# Mutational analysis of a nanobody designed against a metallo-beta-lactamase domain protein

The starting design is a nanobody (VHH) modelled against a metallo-beta-lactamase domain-containing protein from unclassified Euryarchaeota.

Target sequence: MNGIIILKSSVEWSAGGITLSVTHSPGHAPGHCTFHGHGVYHAGDLLFTAASGRVDLPGSDPTAQWWSVLFARGILRDLPQDWRLIPGHRYDWIDGSTPDWVSVAEALAHNYALNARELEVFKNLPFQRFDDDIAA

Starting nanobody: QVKLQESGGGLVQPGGSLRLSCASSVPISSFNQMGWYRQAPGKQRELVAGITVEGLIAYADSVKGRFTISRDDAKNTVFLQMNSLTTEDTAVYYCNAFLLRRLRVYEYWGQGTQVTVSS

Backbone model:
């Protein structure tokens, strides 16, 4: 399975009795993927607890990140709401704490990137400009 | 069985317009996301425009401002209005839909419709 990257698509990956869905999620980096299954959504640098990964680096693509966030929103809405969203980096939650994860329900309700309704809103979120200070 | 059928392709002069339709054999409200992709000879298939069941939209940079994606749930159809066409838009256009279920992503594709922009 390694090396198979389908833009805006998913494949199943299985090893050791564990089956995960692997989703290509370009934006932060062109090869970025997320993984979900077994009670978790491994968001990598697509989504943090309350924010999304930066897209101002060489190789980043804000429009691709936006489409990937919209795709992730669809996945998260259909997952059991008590599953854990696990970010690639541990940054502030809405209450100023730095949890290792939040529930899918909490992410859907409060993550600023997941709740952006337009690309221009998404692009102007504070964490898109190197500033990690996210308003609660 | 899910079937997606594209229509509306054809030959058009540069600067012209076309409207593509993607009719679904099932209610499009059952899909979490639908979209249009295109593939020119010798190139990889690329996203043109996508729309979610909630009406959120993404466009490729190359078509932003010229193309408009829309959905009509009553007609089970997604549309792509293509304005200000250039020869660079020549490709086979494919409709696509995703059904997202917990552990599974089900992906459906139409057969494609040819769009040719030439003088």
């Amino acid at each position: 399975m390694n090396g198979i990257i389908i833009l805006k698509s998913s494949v199943e990956w299985s090893a050791g009795g564990i089956t995960l869905s692997v989703t290509h999620s370009p934006g932060h980096a062109p090869g970025h993927c997320t993984f979900h299954g077994h009670g978790v959504y491994h968001a990598g640098d697509l989504l943090f607890t309350a924010a999304s990964g930066r897209v101002d680096l060489p190789g980043s693509d804000p429009t691709a990140q936006w489409w990937s966030v919209l795709f992730a929103r669809g996945i998260l809405r259909d997952l059991p709401q008590d599953w854990r969203l696990i970010p690639g980096h541990r940054y502030d939650w809405i209450d100023g704490s730095t949890p290792d994860w939040v529930s899918v329900a909490e992410a859907l309700a409060h993550n600023y990137a997941l709740n952006a309704r337009e690309l221009e809103v998404f692009k102007n979120l504070p964490f898109q400009r190197f500033d990690d200070d996210i308003a609660a | 069985q899910v079937k997606l059928q594209e229509s509306g392709g054809g030959l058009v002069q540069p600067g012209g317009s076309l409207r593509l339709s993607c009719a679904s054999s099932v209610p499009i409200s059952s899909f979490n996301q639908m979209g249009w992709y295109r593939q020119a000879p010798g190139k990889q298939r690329e996203l043109v425009a996508g729309i979610t069941v909630e009406g959120l939209i993404a466009y490729a940079d190359s078509v932003k401002g010229r193309f408009t994606i829309s959905r009509d749930d009553a007609k089970n159809t997604v549309f792509l209005q293509m304005n200000s066409l250039t020869t660079e838009d020549t490709a086979v256009y494919y409709c696509n839909a995703f059904l997202l279920r917990r552990l599974r992503v089900y992906e459906y594709w139409g057969q494609g419709t040819q769009v040719t922009v030439s003088s």

Residues are numbered sequentially along each chain, not by an antibody scheme. All structures and binding outcomes are computational estimates, and none has been measured.

The nanobody sits across a helical face of the target, with its Q33, L47, A58, F98 and L100 covering target W67, F71, G74 and I75. Its CDR2 lies along target W66 and L70, while CDR3 reaches the strand residues S21 and H36. Salt bridges join binder E54 to target R73 and R77, binder K64 to target E120, and binder R104 to target E12.

Each step mutates the nanobody and compares it with the reference, the best design up to that point.

## 1. R102→S

R102 in CDR3 makes backbone hydrogen bonds to target H36 and D78 and rests against P80. The predicted outcome is essentially no change in affinity. Serine keeps only the bond to D78, suggesting that the long, charged side chain contributes little. The reference retains R102.

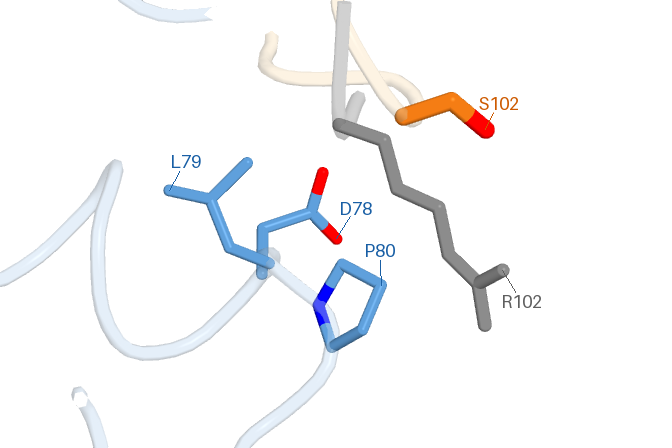
R102→S near target D78, L79 and P80, with the old side chain gray, the new one orange and target residues blue. Only one of the repeated predictions is pictured each time, with dashes for its possible hydrogen bonds; only those that persist from model to model count as bonds in the text.

## 2. L103→F

L103 in CDR3 forms a backbone hydrogen bond to target S21. The binder bearing phenylalanine is predicted to perform like the reference. The pose shifts and the bond moves to target H36, while binder V105 gains target I75 and binder I57 loses its bond to target W66. These changes may cancel, and L103 stays.

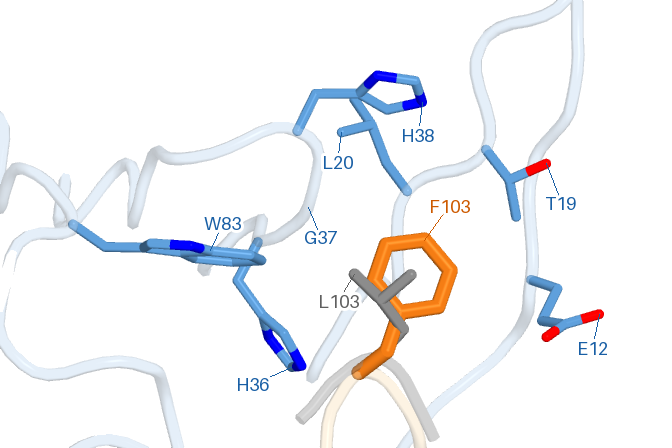
L103→F beside target T19, H36, G37 and W83.

## 3. I57→G, L100→V and R101→T

I57 in CDR2 hydrogen-bonds through its backbone to target W66. In CDR3, L100 covers target F71, G74 and I75, and R101 grazes D78. Together, the mutations appear to strongly disfavor predicted binding, and no reliable complex emerges. Glycine may loosen the CDR2 backbone, but no single mutation can be blamed. All are discarded.

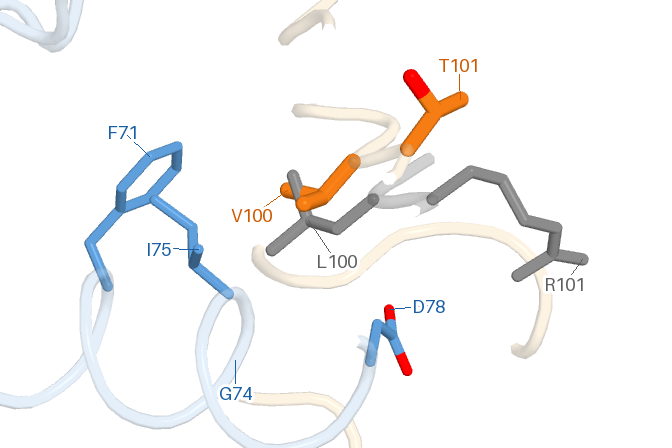
L100→V and R101→T near target F71, G74, I75 and D78.

## 4. E54→P, Y59→W and V105→A

In CDR2, E54 pairs with target R73 and R77, and Y59 lies at the edge of T63. V105 in CDR3 contacts target S10 and F71. The variant's modelled interaction loses much of its strength against the reference, and its placement is uncertain. Proline removes a charge and constrains the loop, while alanine offers less nonpolar surface; either could contribute. The reference stands.

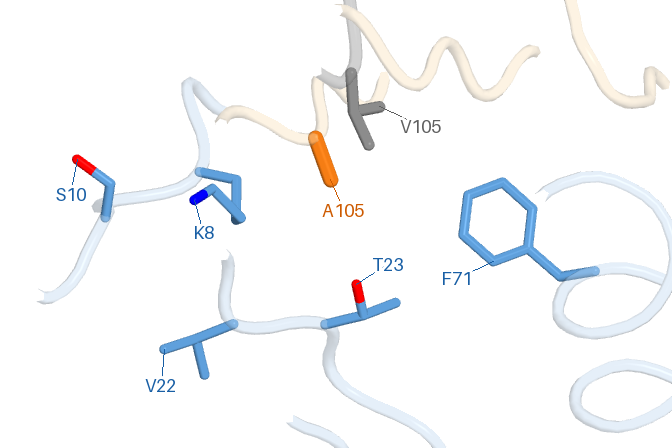
V105→A near target K8, S10 and F71.

## 5. L103→I

The CDR3 leucine, with its backbone bond to target S21, is replaced by its isomer. A gain of affinity is predicted. I103 lies against target T19, H36 and W83 and makes backbone bonds to both S21 and H36. Its beta-branching may favor an extended backbone suited to these strands, which leucine and phenylalanine engage less fully. This variant becomes the reference.

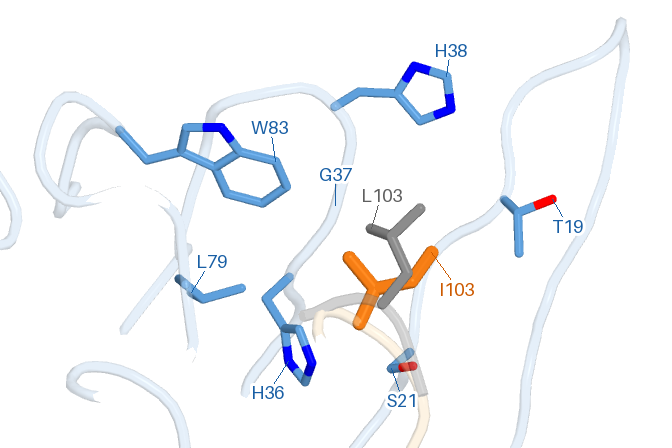
L103→I among target T19, S21, H36 and W83.

## 6. A58→L and F98→L

A58 in CDR2 sits against target W67, and F98 in CDR3 against target K8 and F71. The binder bearing both leucines underperforms the reference in the prediction. L58 additionally reaches target T63 and W66, and L98 touches L7 and F71, but binder E54, R102 and I103 each lose some packing. Crowding at position 58 or loss of the aromatic ring at 98 could be responsible. Neither mutation is kept.

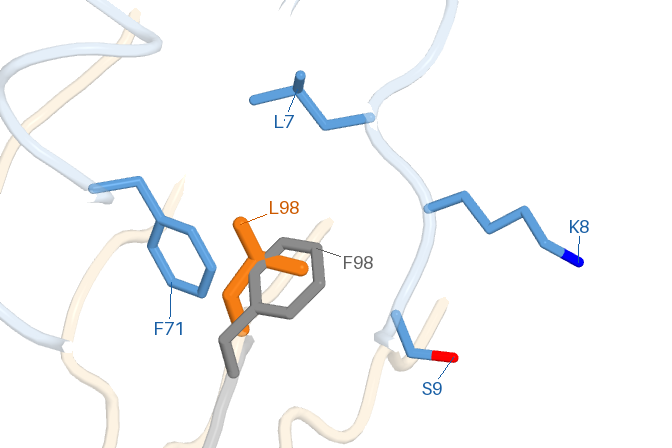
F98→L near target L7, K8, S9 and F71.

## 7. N32→K

N32 in CDR1 only brushes target F71 and G74. Taken on its own, lysine appears to disfavor predicted binding. It contacts target G74 and forms a salt bridge with D78, but binder E54 loses its bridge to target R73, and binder L100 loses target F71 and G74. The new ion pair seems not to repay this disturbance, and the reference is unchanged.

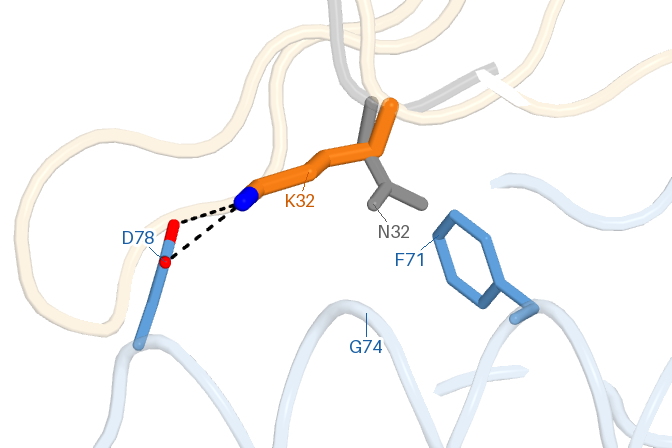
N32→K beside target F71, G74 and D78.

## 8. N32→Y and L100→Y

N32 is at the margin of target F71 and G74, which L100 covers along with I75. The double tyrosine variant loses modelled strength against the reference. Y32 lies along target R73, G74 and R77, and Y100 extends to D78, while binder T52 and F98 lose target W67 and K8, respectively. Two large rings may fit poorly over the same helix, although the contacts do not clearly explain the loss. Both are dropped.

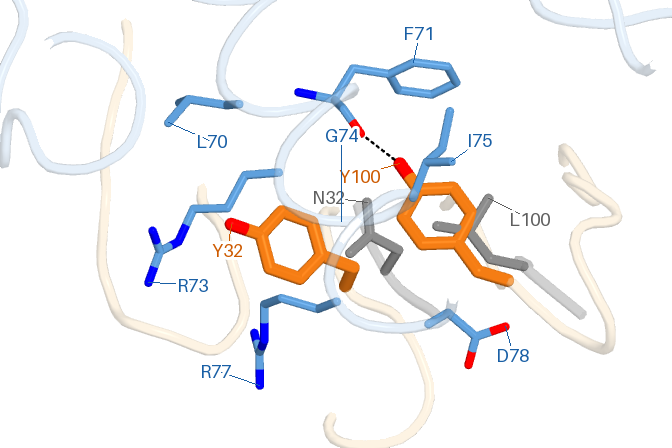
L100→Y and N32→Y along target F71, R73, G74, I75, R77 and D78.

## 9. N32→K, Q33→A and I103→W

In CDR1, N32 skims target F71 and G74, while Q33 contacts W67 and F71 and hydrogen-bonds to the F71 backbone. I103 meets target T19, S21, H36 and W83. The predicted outcome is a gain of affinity.

K32 bridges to target D78, A33 touches only W67, and W103 spreads over S21, H36, G37 and W83, keeping the H36 backbone bond. Because lysine alone was unfavorable in step 7, its context evidently matters. A smaller neighbor at 33 may help accommodate it, but the contributions are not separated. All three mutations enter the reference.

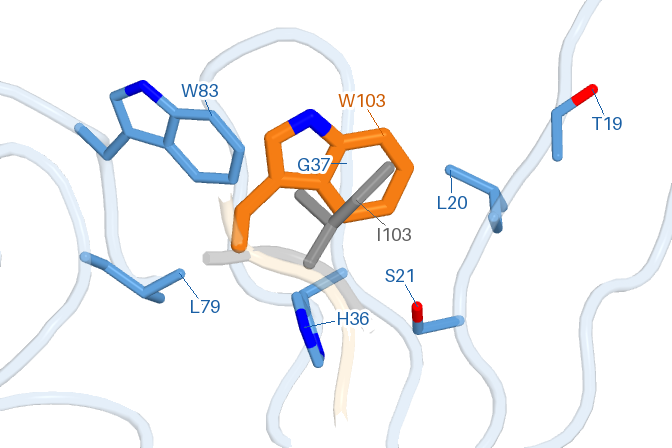
I103→W among target S21, H36, G37 and W83.

## 10. I57→F and E107→F

I57 supplies the backbone bond to target W66, and E107 in CDR3 touches and hydrogen-bonds to target S9. The binder bearing both phenylalanines is predicted to underperform the reference by a wide margin. F57 preserves the backbone bond, and F107 contacts target K8, S9 and F71 without the polar link. Binder D61 also loses its hydrogen bond to target T63, and W103 slips from target S21 and H36 toward L79 and P80. The added bulk may displace better-matched contacts, and the pair is discarded.

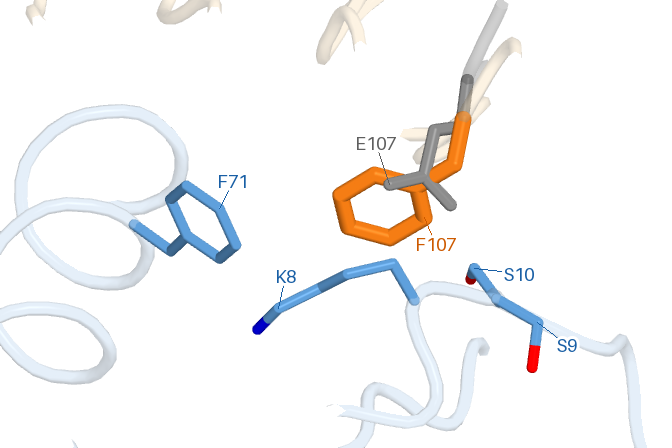
E107→F near target K8, S9, S10 and F71.

## 11. W103→L

W103 covers target S21, H36, G37 and W83. Taken alone, a return to leucine appears neutral for predicted binding. L103 retains the H36 backbone bond and settles against target L79, P80 and W83. This patch seems to accept different hydrophobic shapes, so tryptophan is probably not essential to the gain in step 9. The reference keeps W103.

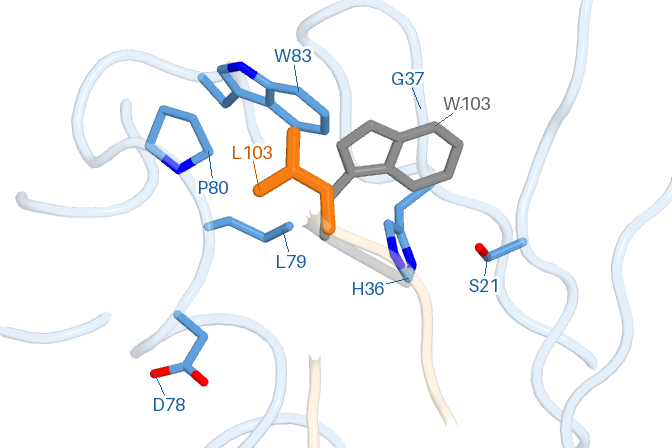
W103→L near target H36, L79, P80 and W83.

## 12. G50→Q, I51→R and R104→D

G50 and I51 in CDR2 make only glancing contact with target W67, while R104 in CDR3 pairs with target E12. The variant's modelled interaction is far weaker than that of the reference, with no dependable binding geometry. Aspartate would put like charges together at E12, and the larger CDR2 residues may crowd W67. These possibilities cannot be distinguished, and none of the mutations is retained.

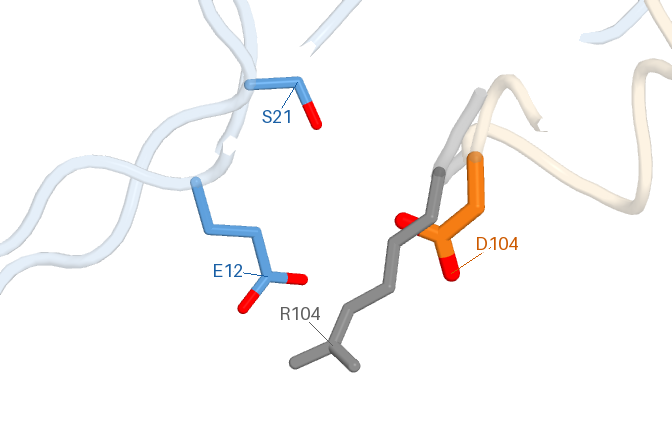
R104→D near target E12 and S21, with the variant overlaid on the earlier design's pose.

## 13. F98→W

F98 rests on target F71 and G74. Tryptophan brings a predicted loss of affinity. It also reaches target I75, but binder K32 loses target G74, and binder W103 loses its packing against target S21 and H36. The larger ring probably shifts the surrounding loops, so F98 stays.

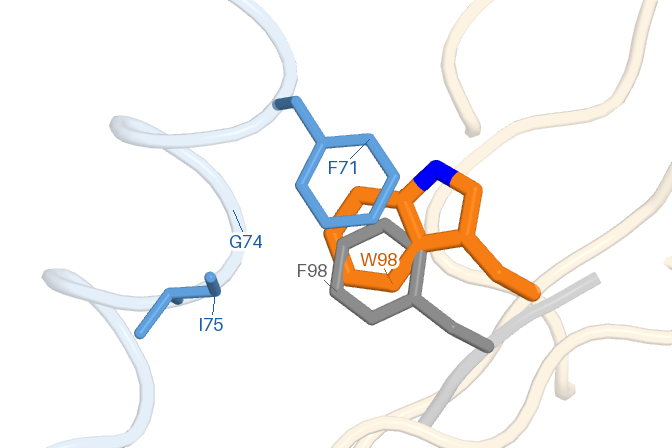
F98→W against target F71, G74 and I75.

## 14. K32→S, E54→L and A58→R

K32 pairs with target D78, E54 pairs with target R73 and R77, and A58 abuts target W67. The binder bearing these mutations falls far below the reference in the prediction and cannot be placed reliably. The set removes complementary charges and introduces a long cation beside W67, any of which could be costly. The reference is unchanged.

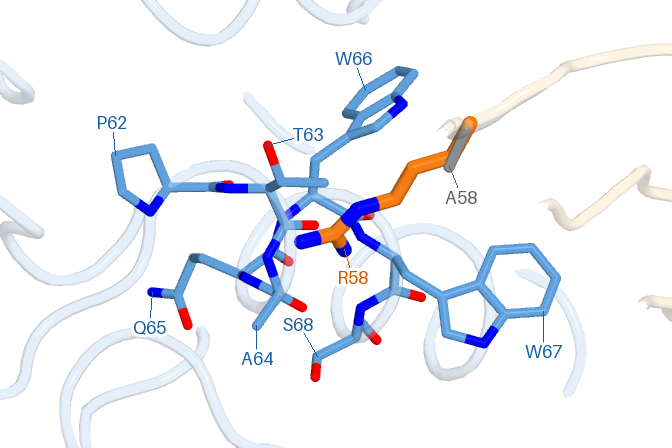
A58→R near target T63, W66 and W67, with the variant overlaid on the earlier design's pose.

## 15. V53→D and L100→V

V53 in CDR2 lies just within reach of target R77, and L100 contacts target I75 and D78. Taken as a pair, the mutations appear to favor predicted binding. D53 forms a salt bridge with R77, and V100 keeps the leucine's contacts, although binder K32 now lies close to the like charge of R77. The added acid is a plausible source of the gain, but it is not tested alone. This variant becomes the reference.

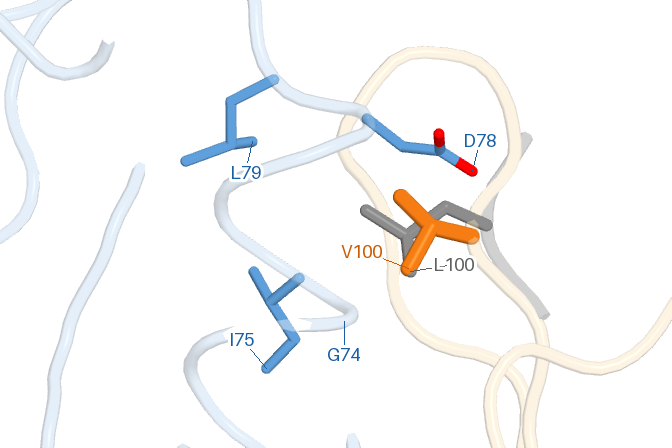
L100→V beside target G74, I75, D78 and L79.

## Final design and interface preferences

The best design comes from step 15 and carries N32→K, Q33→A, V53→D, L100→V and L103→W relative to the start. Its predicted binding is far better, and its interface is modelled with confidence.

Final nanobody: QVKLQESGGGLVQPGGSLRLSCASSVPISSFKAMGWYRQAPGKQRELVAGITDEGLIAYADSVKGRFTISRDDAKNTVFLQMNSLTTEDTAVYYCNAFLVRRWRVYEYWGQGTQVTVSS

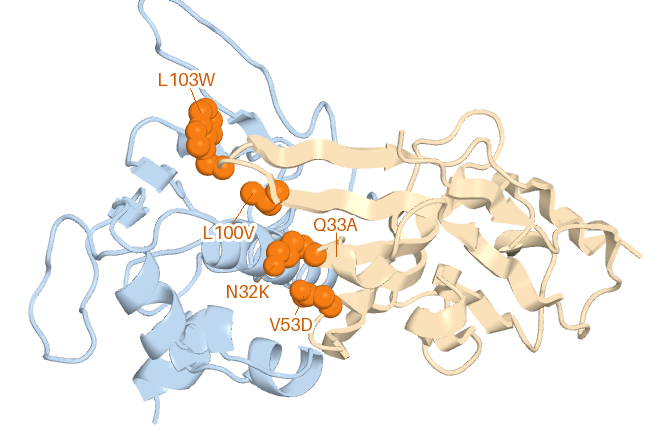
The whole final complex, with the target pale blue, the binder pale orange and side chains that differ from the start as orange spheres.

The predictions favor close nonpolar coverage of target W67, L70, F71, G74 and I75. The binder provides this with alanines at 33 and 58, phenylalanine at 98, and moderate side chains at 47, 52, 56, 100 and 105. Position 103 suits a hydrophobic residue that reaches target W83 while its backbone bonds to H36, though the preferred shape depends on context.

Around this core, the favored designs place acids at binder 53 and 54 facing target R77 and R73, and retain binder R104 and K64 opposite target E12 and E120. They also keep hydrogen bonds from binder I57 and E107 to target W66 and S9. Lysine at 32, facing target D78, is favored only in combination with other mutations.

The predictions argue against tryptophan at 98, paired tyrosines at 32 and 100, and paired phenylalanines at 57 and 107. They also disfavor sets that remove the charge at 54 or reverse it at 104, though neither change is isolated. Added contacts tend not to help when they displace existing ones.